Biochemist: What surface does this nanobody cover on its target, a type II toxin-antitoxin PemK/MazF family toxin from Actinomycetota?

The target is: MSSAAGTAPPSDGGARDFSGRVRWEYRPRMNGTPDPGEIVWTWVAYEDDPSVGKDRPVVVIGRADRRQLAVLMLSTRDHSGDPRWLSIGTGDWDAQHRTSWVRSDRILAVRPSAIRREGSVLPRSVYEAIRTAAGPRDSGLRRSFRRLFGRSARPPITPVEPR

The starting nanobody is: QLQLVESGGGLVQAGGSMRLSCAASGSISFVASGWHRQAPGKQRELVAAIIGSVIDYDDSVKGRFTISRDNTKNTVYLQMNSLKVEDTAVYYCARFSFVGGARVYWGQGTQVTVSS

Predicted complex (target, then binder):
């Protein structure tokens, strides 16, 4: 990352690293306020130097506490070699229709007032994949994987062994 | 057009080991990958799955099977150790991608036969 292109934190603090427990929810509502399940824009501190950062698209995944939303940052750079990044395909949040990637291991907290524009609604299937990758391990994990793999066509015909 | 190419199956004695591989014929990104198996007369079951750094195993294979991924080769593996006759099944690779609208790709399956 280049610190030469970064800006100082805004007065409201922007999005900062969060290590607490996230209350995951999917409740998108296009009502002028940021809601879980939406892609929005906010200032994000650089991981290497939190005294600087820049505006980035983020996914709202739920709540960090009563006053803050939990978010994950997006990138359109190719991260195919890095398991920390989850490919989520293309969507209305990128005018050039580039593949977007979600940083699944860096949870950030941000006040709603620091989010500067309405975004796109993330499809539930994408949200569920993100929750599987970035959420807590619990009894629903196997069900989530089964849901991901069972969304489309039946498996191929089982090969017949020669007699 | 995209195909998953499975390899590594065959016949093995109980107590032995075997490694299955699942390579994609194209360059699309996969967000999740997993191995399923279907034994004769049984329903297909999820054996092991991986998304990002998260891994889940069926209880029947924990400690014996390991799923892994090599992103530079766009390949997912299943290392199977301490094989039992009960592991005999057709093993299928499944991989999930958001390219083309949240699609699952399946391999043709490879037979694993564990003899006593």
């Amino acid at each position: 990352m280049s610190s030469a292109a970064g800006t100082a934190p805004p007065s409201d603090g922007g999005a900062r690293d969060f290590s607490g427990r996230v209350r995951w929810e999917y409740r998108p509502r296009m009502n002028g306020t940021p809601d879980p399940g939406e892609i929005v824009w906010t200032w994000v501190a650089y991981e290497d130097d939190p005294s600087v950062g820049k505006d980035r698209p983020v996914v709202v995944i739920g709540r960090a506490d009563r006053r803050q939303l939990a978010v994950l940052m997006l990138s359109t750079r190719d991260h195919s070699g890095d398991p920390r990044w989850l490919s989520i395909g293309t969507g209305d949040w990128d005018a050039q229709h580039r593949t977007s990637w979600v940083r699944s291991d860096r949870i950030l907290a941000v006040r709603p007032s620091a989010i500067r524009r309405e975004g796109s609604v993330l499809p539930r299937s994408v949200y569920e994949a993100i929750r599987t990758a970035a959420g807590p391990r619990d009894s629903g994990l196997r069900r989530s994987f089964r849901r991901l793999f069972g969304r489309s066509a039946r498996p191929p015909i089982t090969p017949v062994e020669p007699r | 057009q995209l195909q998953l190419v499975e390899s590594g199956g065959g016949l093995v004695q109980a107590g032995g080991s075997m490694r299955l591989s699942c390579a994609a014929s194209g360059s699309i990104s996969f967000v999740a990958s997993g191995w399923h198996r279907q034994a004769p007369g049984k329903q297909r079951e999820l054996v092991a799955a991986i998304i990002g750094s998260v891994i889940d195993y069926d209880d029947s294979v924990k400690g014996r099977f390991t799923i892994s991924r090599d992103n530079t080769k766009n390949t997912v593996y299943l290392q199977m150790n301490s094989l039992k006759v009960e592991d005999t099944a057709v093993y299928y690779c499944a991989r999930f991608s958001f390219v083309g609208g949240a699609r699952v790709y399946w391999g043709q399956g490879t037979q694993v036969t564990v003899s006593s």

Structural biologist: A largely nonpolar one, including the target's strand residues L86 to I88 and helical residues from V126 to A133 and L141 to F149. Numbering is sequential along each chain, without an antibody scheme. All structures and shifts in binding here are computed, and none is confirmed by measurement.

Biochemist: With the start as our baseline, what does I51F in CDR2 do?

Structural biologist: It is predicted to diminish binding sharply. Both side chains touch the target's L86, A129, T132, A133 and F145, but binder V31 loses target L86 and binder V54 loses target A133. The larger ring may push its neighbours off the surface.

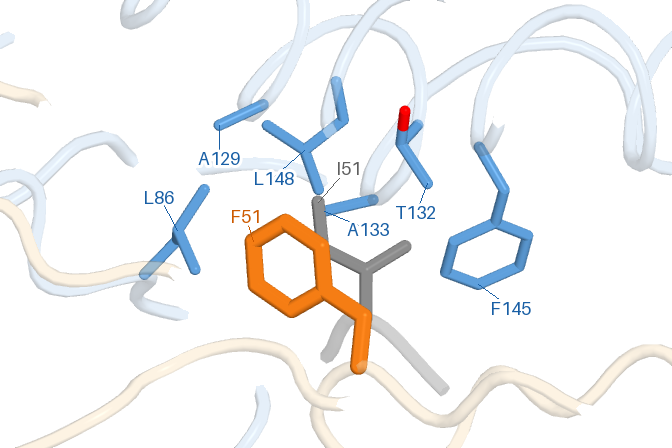
I51F near target L86, A129, T132, A133 and F145, with the old side chain gray, the new orange and target residues blue. Only one of the repeated predictions is pictured each time, with dashes for its possible hydrogen bonds; the text counts only contacts that most of the models share.

Biochemist: And D56G+F96Y+F98Y?

Structural biologist: That mutant ranks far worse. In the baseline, binder D56 forms a salt bridge with target R142, while the two CDR3 rings meet mostly nonpolar target residues, including L148, I88 and V126. The mutant cannot be placed reliably, and no single change can be blamed.

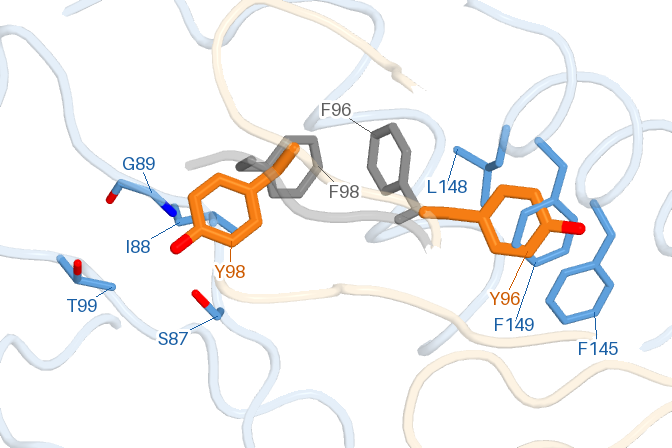
F96Y+F98Y overlaid on the baseline pose, near target S87, I88, L148 and F149.

Biochemist: What about V31Y in CDR1?

Structural biologist: Computed binding goes down steeply. The valine rests against target L86, and tyrosine may be too bulky there, though there is no dependable model to check.

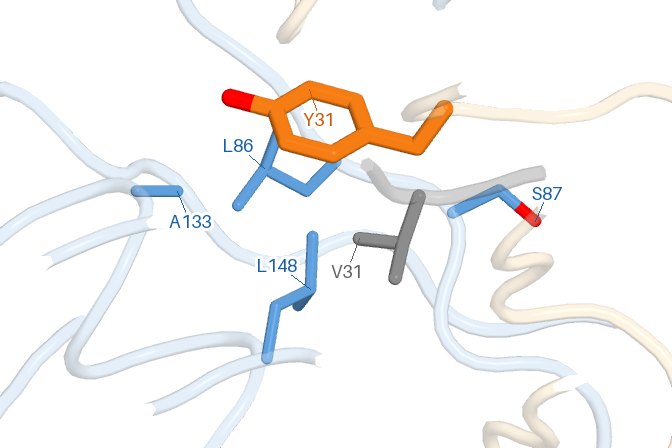
V31Y beside target L86 and S87.

Biochemist: How does V54D+V104Y fare?

Structural biologist: It is expected to hurt badly. Binder V54 ordinarily touches target A133 and L141, and binder V104 touches target F149. The new arrangement is uncertain, but either charge or bulk could disrupt these hydrophobic contacts.

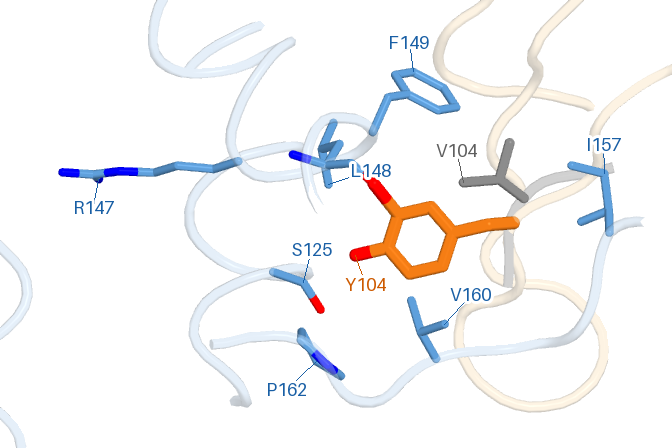
V104Y near target L148 and F149.

Biochemist: And F98R alone?

Structural biologist: The predicted effect is strongly negative. Phenylalanine lies between the target's strand, at S87 and I88, and its helix, at V126 and A129. Arginine yields no convincing complex, plausibly because this patch has nothing to offset a buried charge.

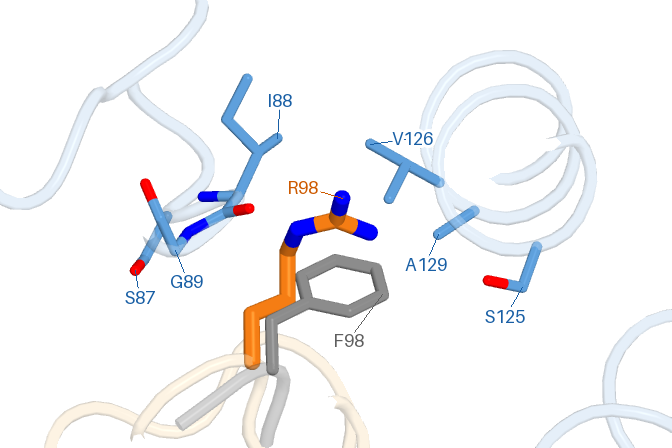
F98R overlaid on the baseline pose, near target S87, I88, V126 and A129.

Biochemist: What happens with G34A+A102F?

Structural biologist: It ranks about the same, so the baseline stays. Binder A34 and F102 turn glancing approaches into contacts with target F149 and S125, respectively. Target F149 also gains binder F96 but loses binder L46, so the gains and loss may cancel.

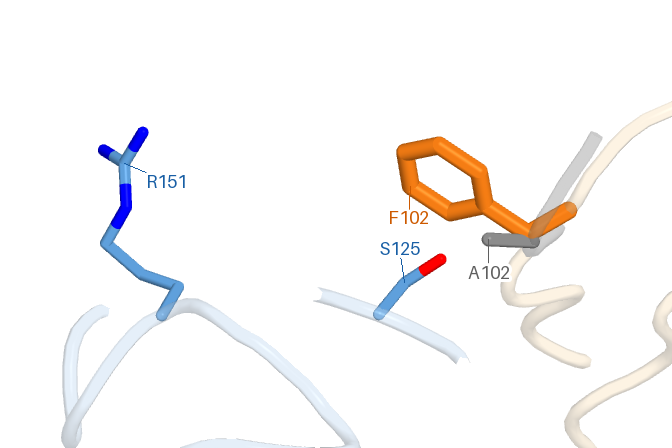
A102F near target S125 and R151.

Biochemist: What about A49W+I51F+I55Y, all in CDR2?

Structural biologist: It ranks far worse, with no trustworthy placement. Binder A49 and I51 normally share target F145, while binder I55 only grazes target L141. Crowding seems likely, but I51F is already expected to hurt alone, so the other changes cannot be judged.

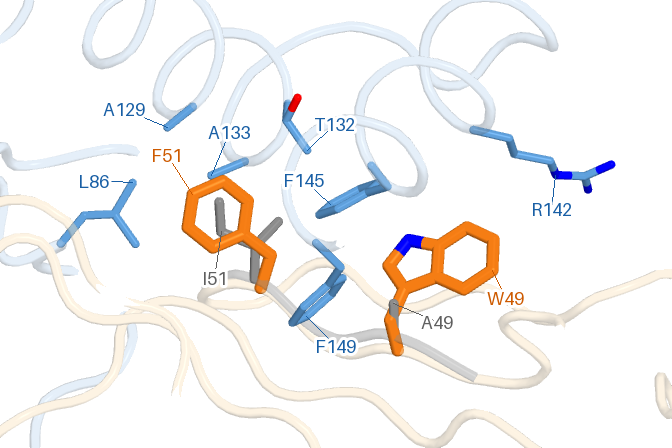
A49W+I51F near target L86, A129, R142 and F145.

Biochemist: And F98L?

Structural biologist: It is predicted to boost binding and becomes the baseline. Leucine keeps target I88 and V126 while giving up S87 and A129. Elsewhere, binder S53 gains a backbone-to-backbone hydrogen bond with target P83, and binder F96 reaches target F149. A smaller hydrophobic side chain may let the surrounding loops settle.

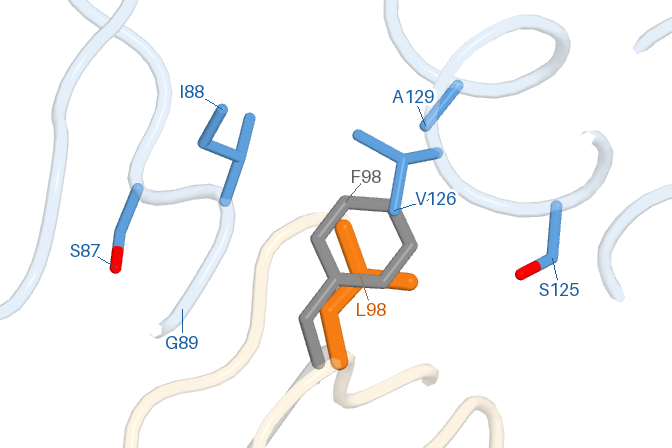
F98L among target S87, I88, V126 and A129.

Biochemist: How about G52V+D56P+A102I?

Structural biologist: Computed binding goes down a long way, and the geometry is unresolved. Binder G52 and A102 hardly engage the target in the baseline. Proline removes the salt bridge to target R142 and could distort the backbone, but the effects are inseparable.

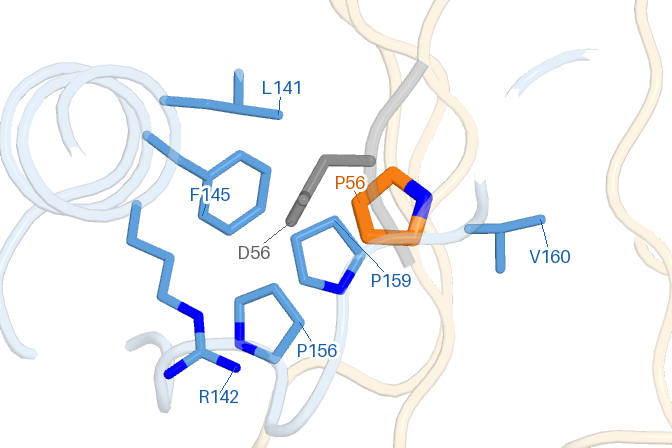
D56P near target L141, R142 and F145.

Biochemist: What does D56W+L98M do?

Structural biologist: The predicted effect is roughly neutral, and neither change is kept. Tryptophan still lies against target L141, R142 and F145, and methionine adds target A129. However, target R142 loses its salt bridges to binder D56 and D58 and its hydrogen bond to binder L46. Nonpolar packing may compensate.

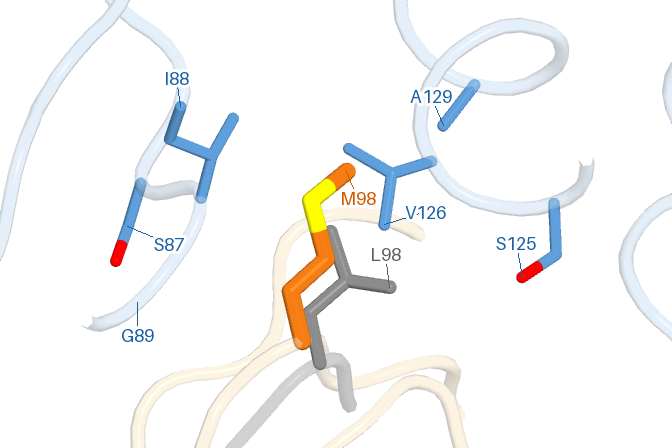
L98M among target I88, V126 and A129.

Biochemist: And A32K+D56N?

Structural biologist: That is expected to hurt greatly. A long, charged lysine replaces the alanine against target F149, and asparagine removes a charge paired with target R142. Either could matter, and the complex is too uncertain to tell.

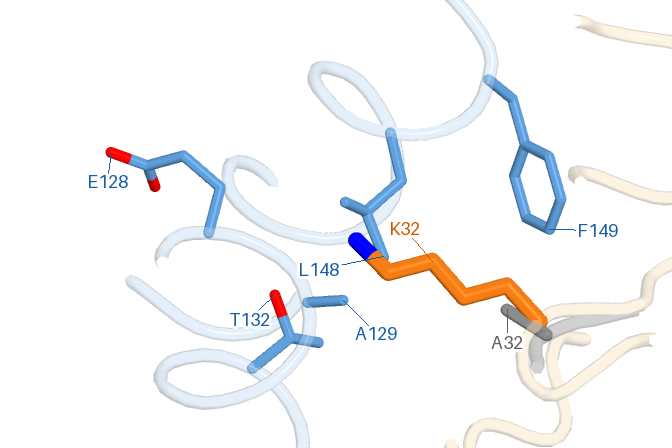
A32K overlaid on the baseline pose, near target E128, L148 and F149.

Biochemist: What about S29A+S53L?

Structural biologist: Computed binding goes up, and both changes join the baseline. Binder position 29 only skims target S87 either way. At binder position 53, leucine trades the backbone hydrogen bond for packing against target P83, R84 and D105. That broader contact is the likelier cause, although no mutant isolates it.

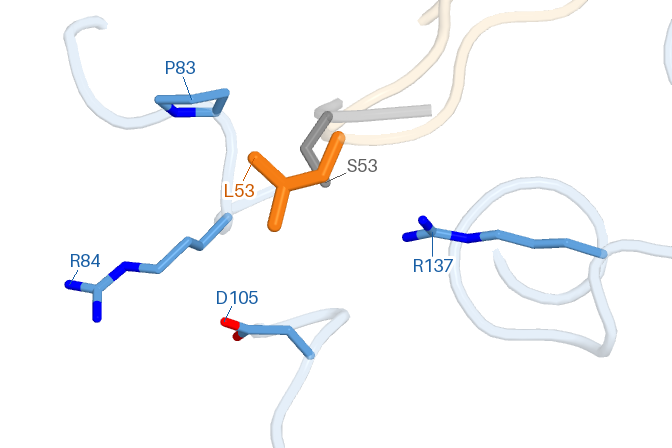
S53L beside target P83, R84 and D105.

Biochemist: How does A49Y compare?

Structural biologist: It ranks worse. Tyrosine still touches target F145, but binder L46 loses its hydrogen bond to target R142, and binder D56 loses its packing against target L141 and R142. The ring probably needs more room than this site offers.

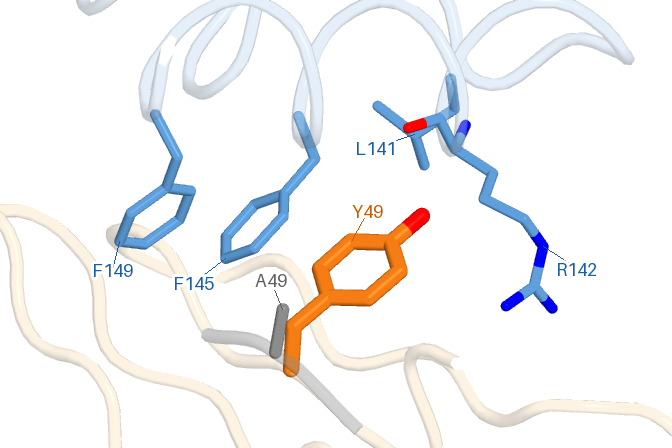
A49Y near target L141, R142 and F145.

Biochemist: And R95S+F96L+L98F in CDR3?

Structural biologist: The predicted effect is positive, making this the baseline. Binder position 95 stays marginal to target F149. Binder L96 keeps target L148 but releases F149, and the restored binder F98 meets target I88, S125, V126 and A129. Since leucine ranks better at 98 in the earlier setting, the preference probably depends on other positions, perhaps on bulk at 96.

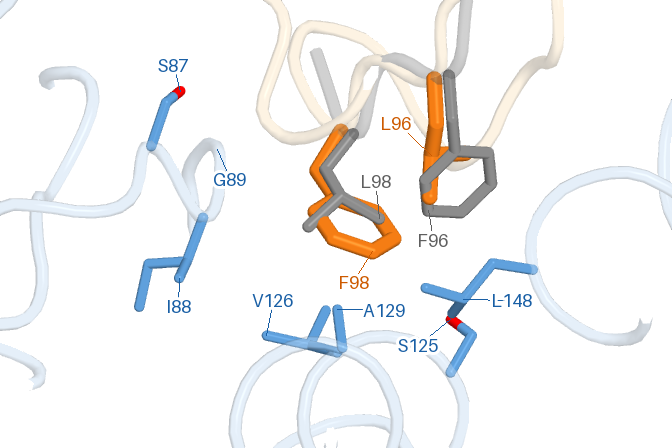
F96L+L98F near target I88, S125, V126, A129 and L148.

Biochemist: What does V54W do?

Structural biologist: It is predicted to diminish binding. Valine fits among target A133, R137, L141 and F145. Tryptophan retains only R137 and F145, and binder D56 loses packing against target R142, suggesting the ring is too large.

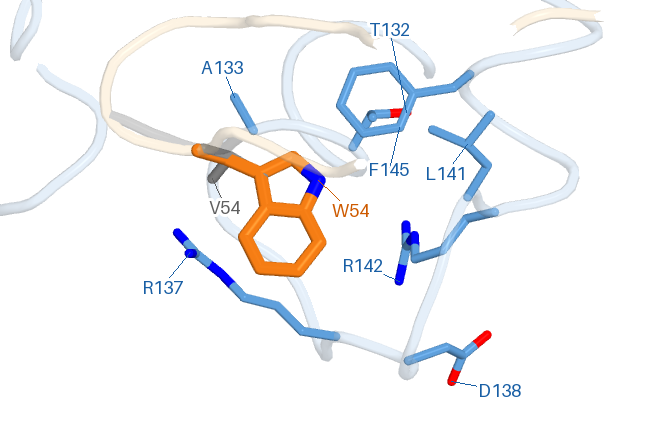
V54W among target A133, R137, L141 and F145.

Biochemist: And S33K+G52Y+F98N?

Structural biologist: It ranks far worse, and the nanobody sits differently. Binder K33 remains peripheral to target F149, while binder Y52 meets target A133, R137 and F145. Binder N98 leaves the target's I88 and V126 patch for L141. Added bulk in CDR2 or a lost hydrophobic anchor could drive the shift.

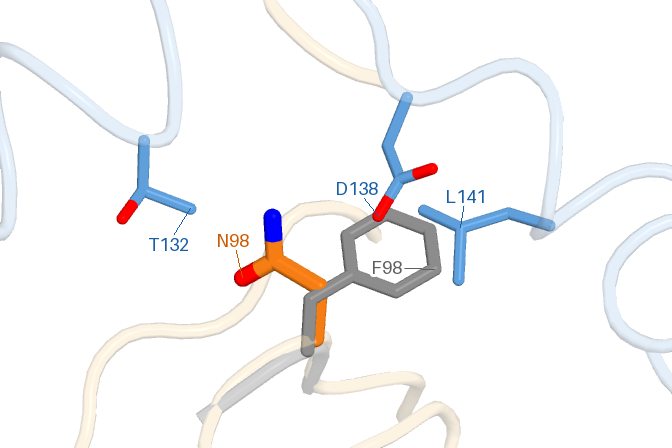
F98N near target T132, D138 and L141, with the baseline binder overlaid on the new pose.

Biochemist: Which design ranks best overall?

Structural biologist: The one carrying S29A+S53L+R95S+F96L, which ranks far better than the start and has a confidently predicted interface.

Its sequence is: QLQLVESGGGLVQAGGSMRLSCAASGSIAFVASGWHRQAPGKQRELVAAIIGLVIDYDDSVKGRFTISRDNTKNTVYLQMNSLKVEDTAVYYCASLSFVGGARVYWGQGTQVTVSS

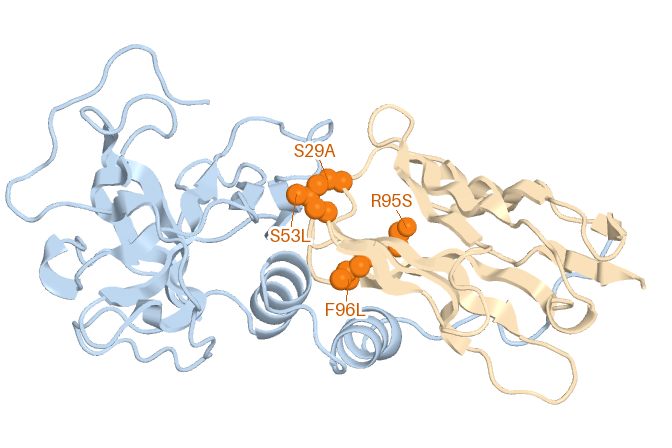
The whole final complex, with the target pale blue, the binder pale orange and side chains that differ from the start as orange spheres.

Biochemist: So what does this target want from a binder?

Structural biologist: The predictions favor hydrophobic side chains sized to their sites. In CDR2, that means a small A49 against target F145, branched I51 and V54 on the target's helices, and probably L53 against target P83 and D105. Binder V31 covers target L86, while binder H36, L46, A94 and V104 surround target F149. In CDR3, they favor L96 on target L148, combined with F98 on the target's I88 and V126 patch.

The main polar anchor is target R142, held by a salt bridge from binder D58 and a backbone hydrogen bond from binder L46, with binder D56 alongside. One mutant loses those bonds at no net predicted cost, so they may be replaceable. The predictions argue against aromatic bulk at binder positions 31, 49, 51 and 54, and against arginine, or possibly any polar side chain, at 98.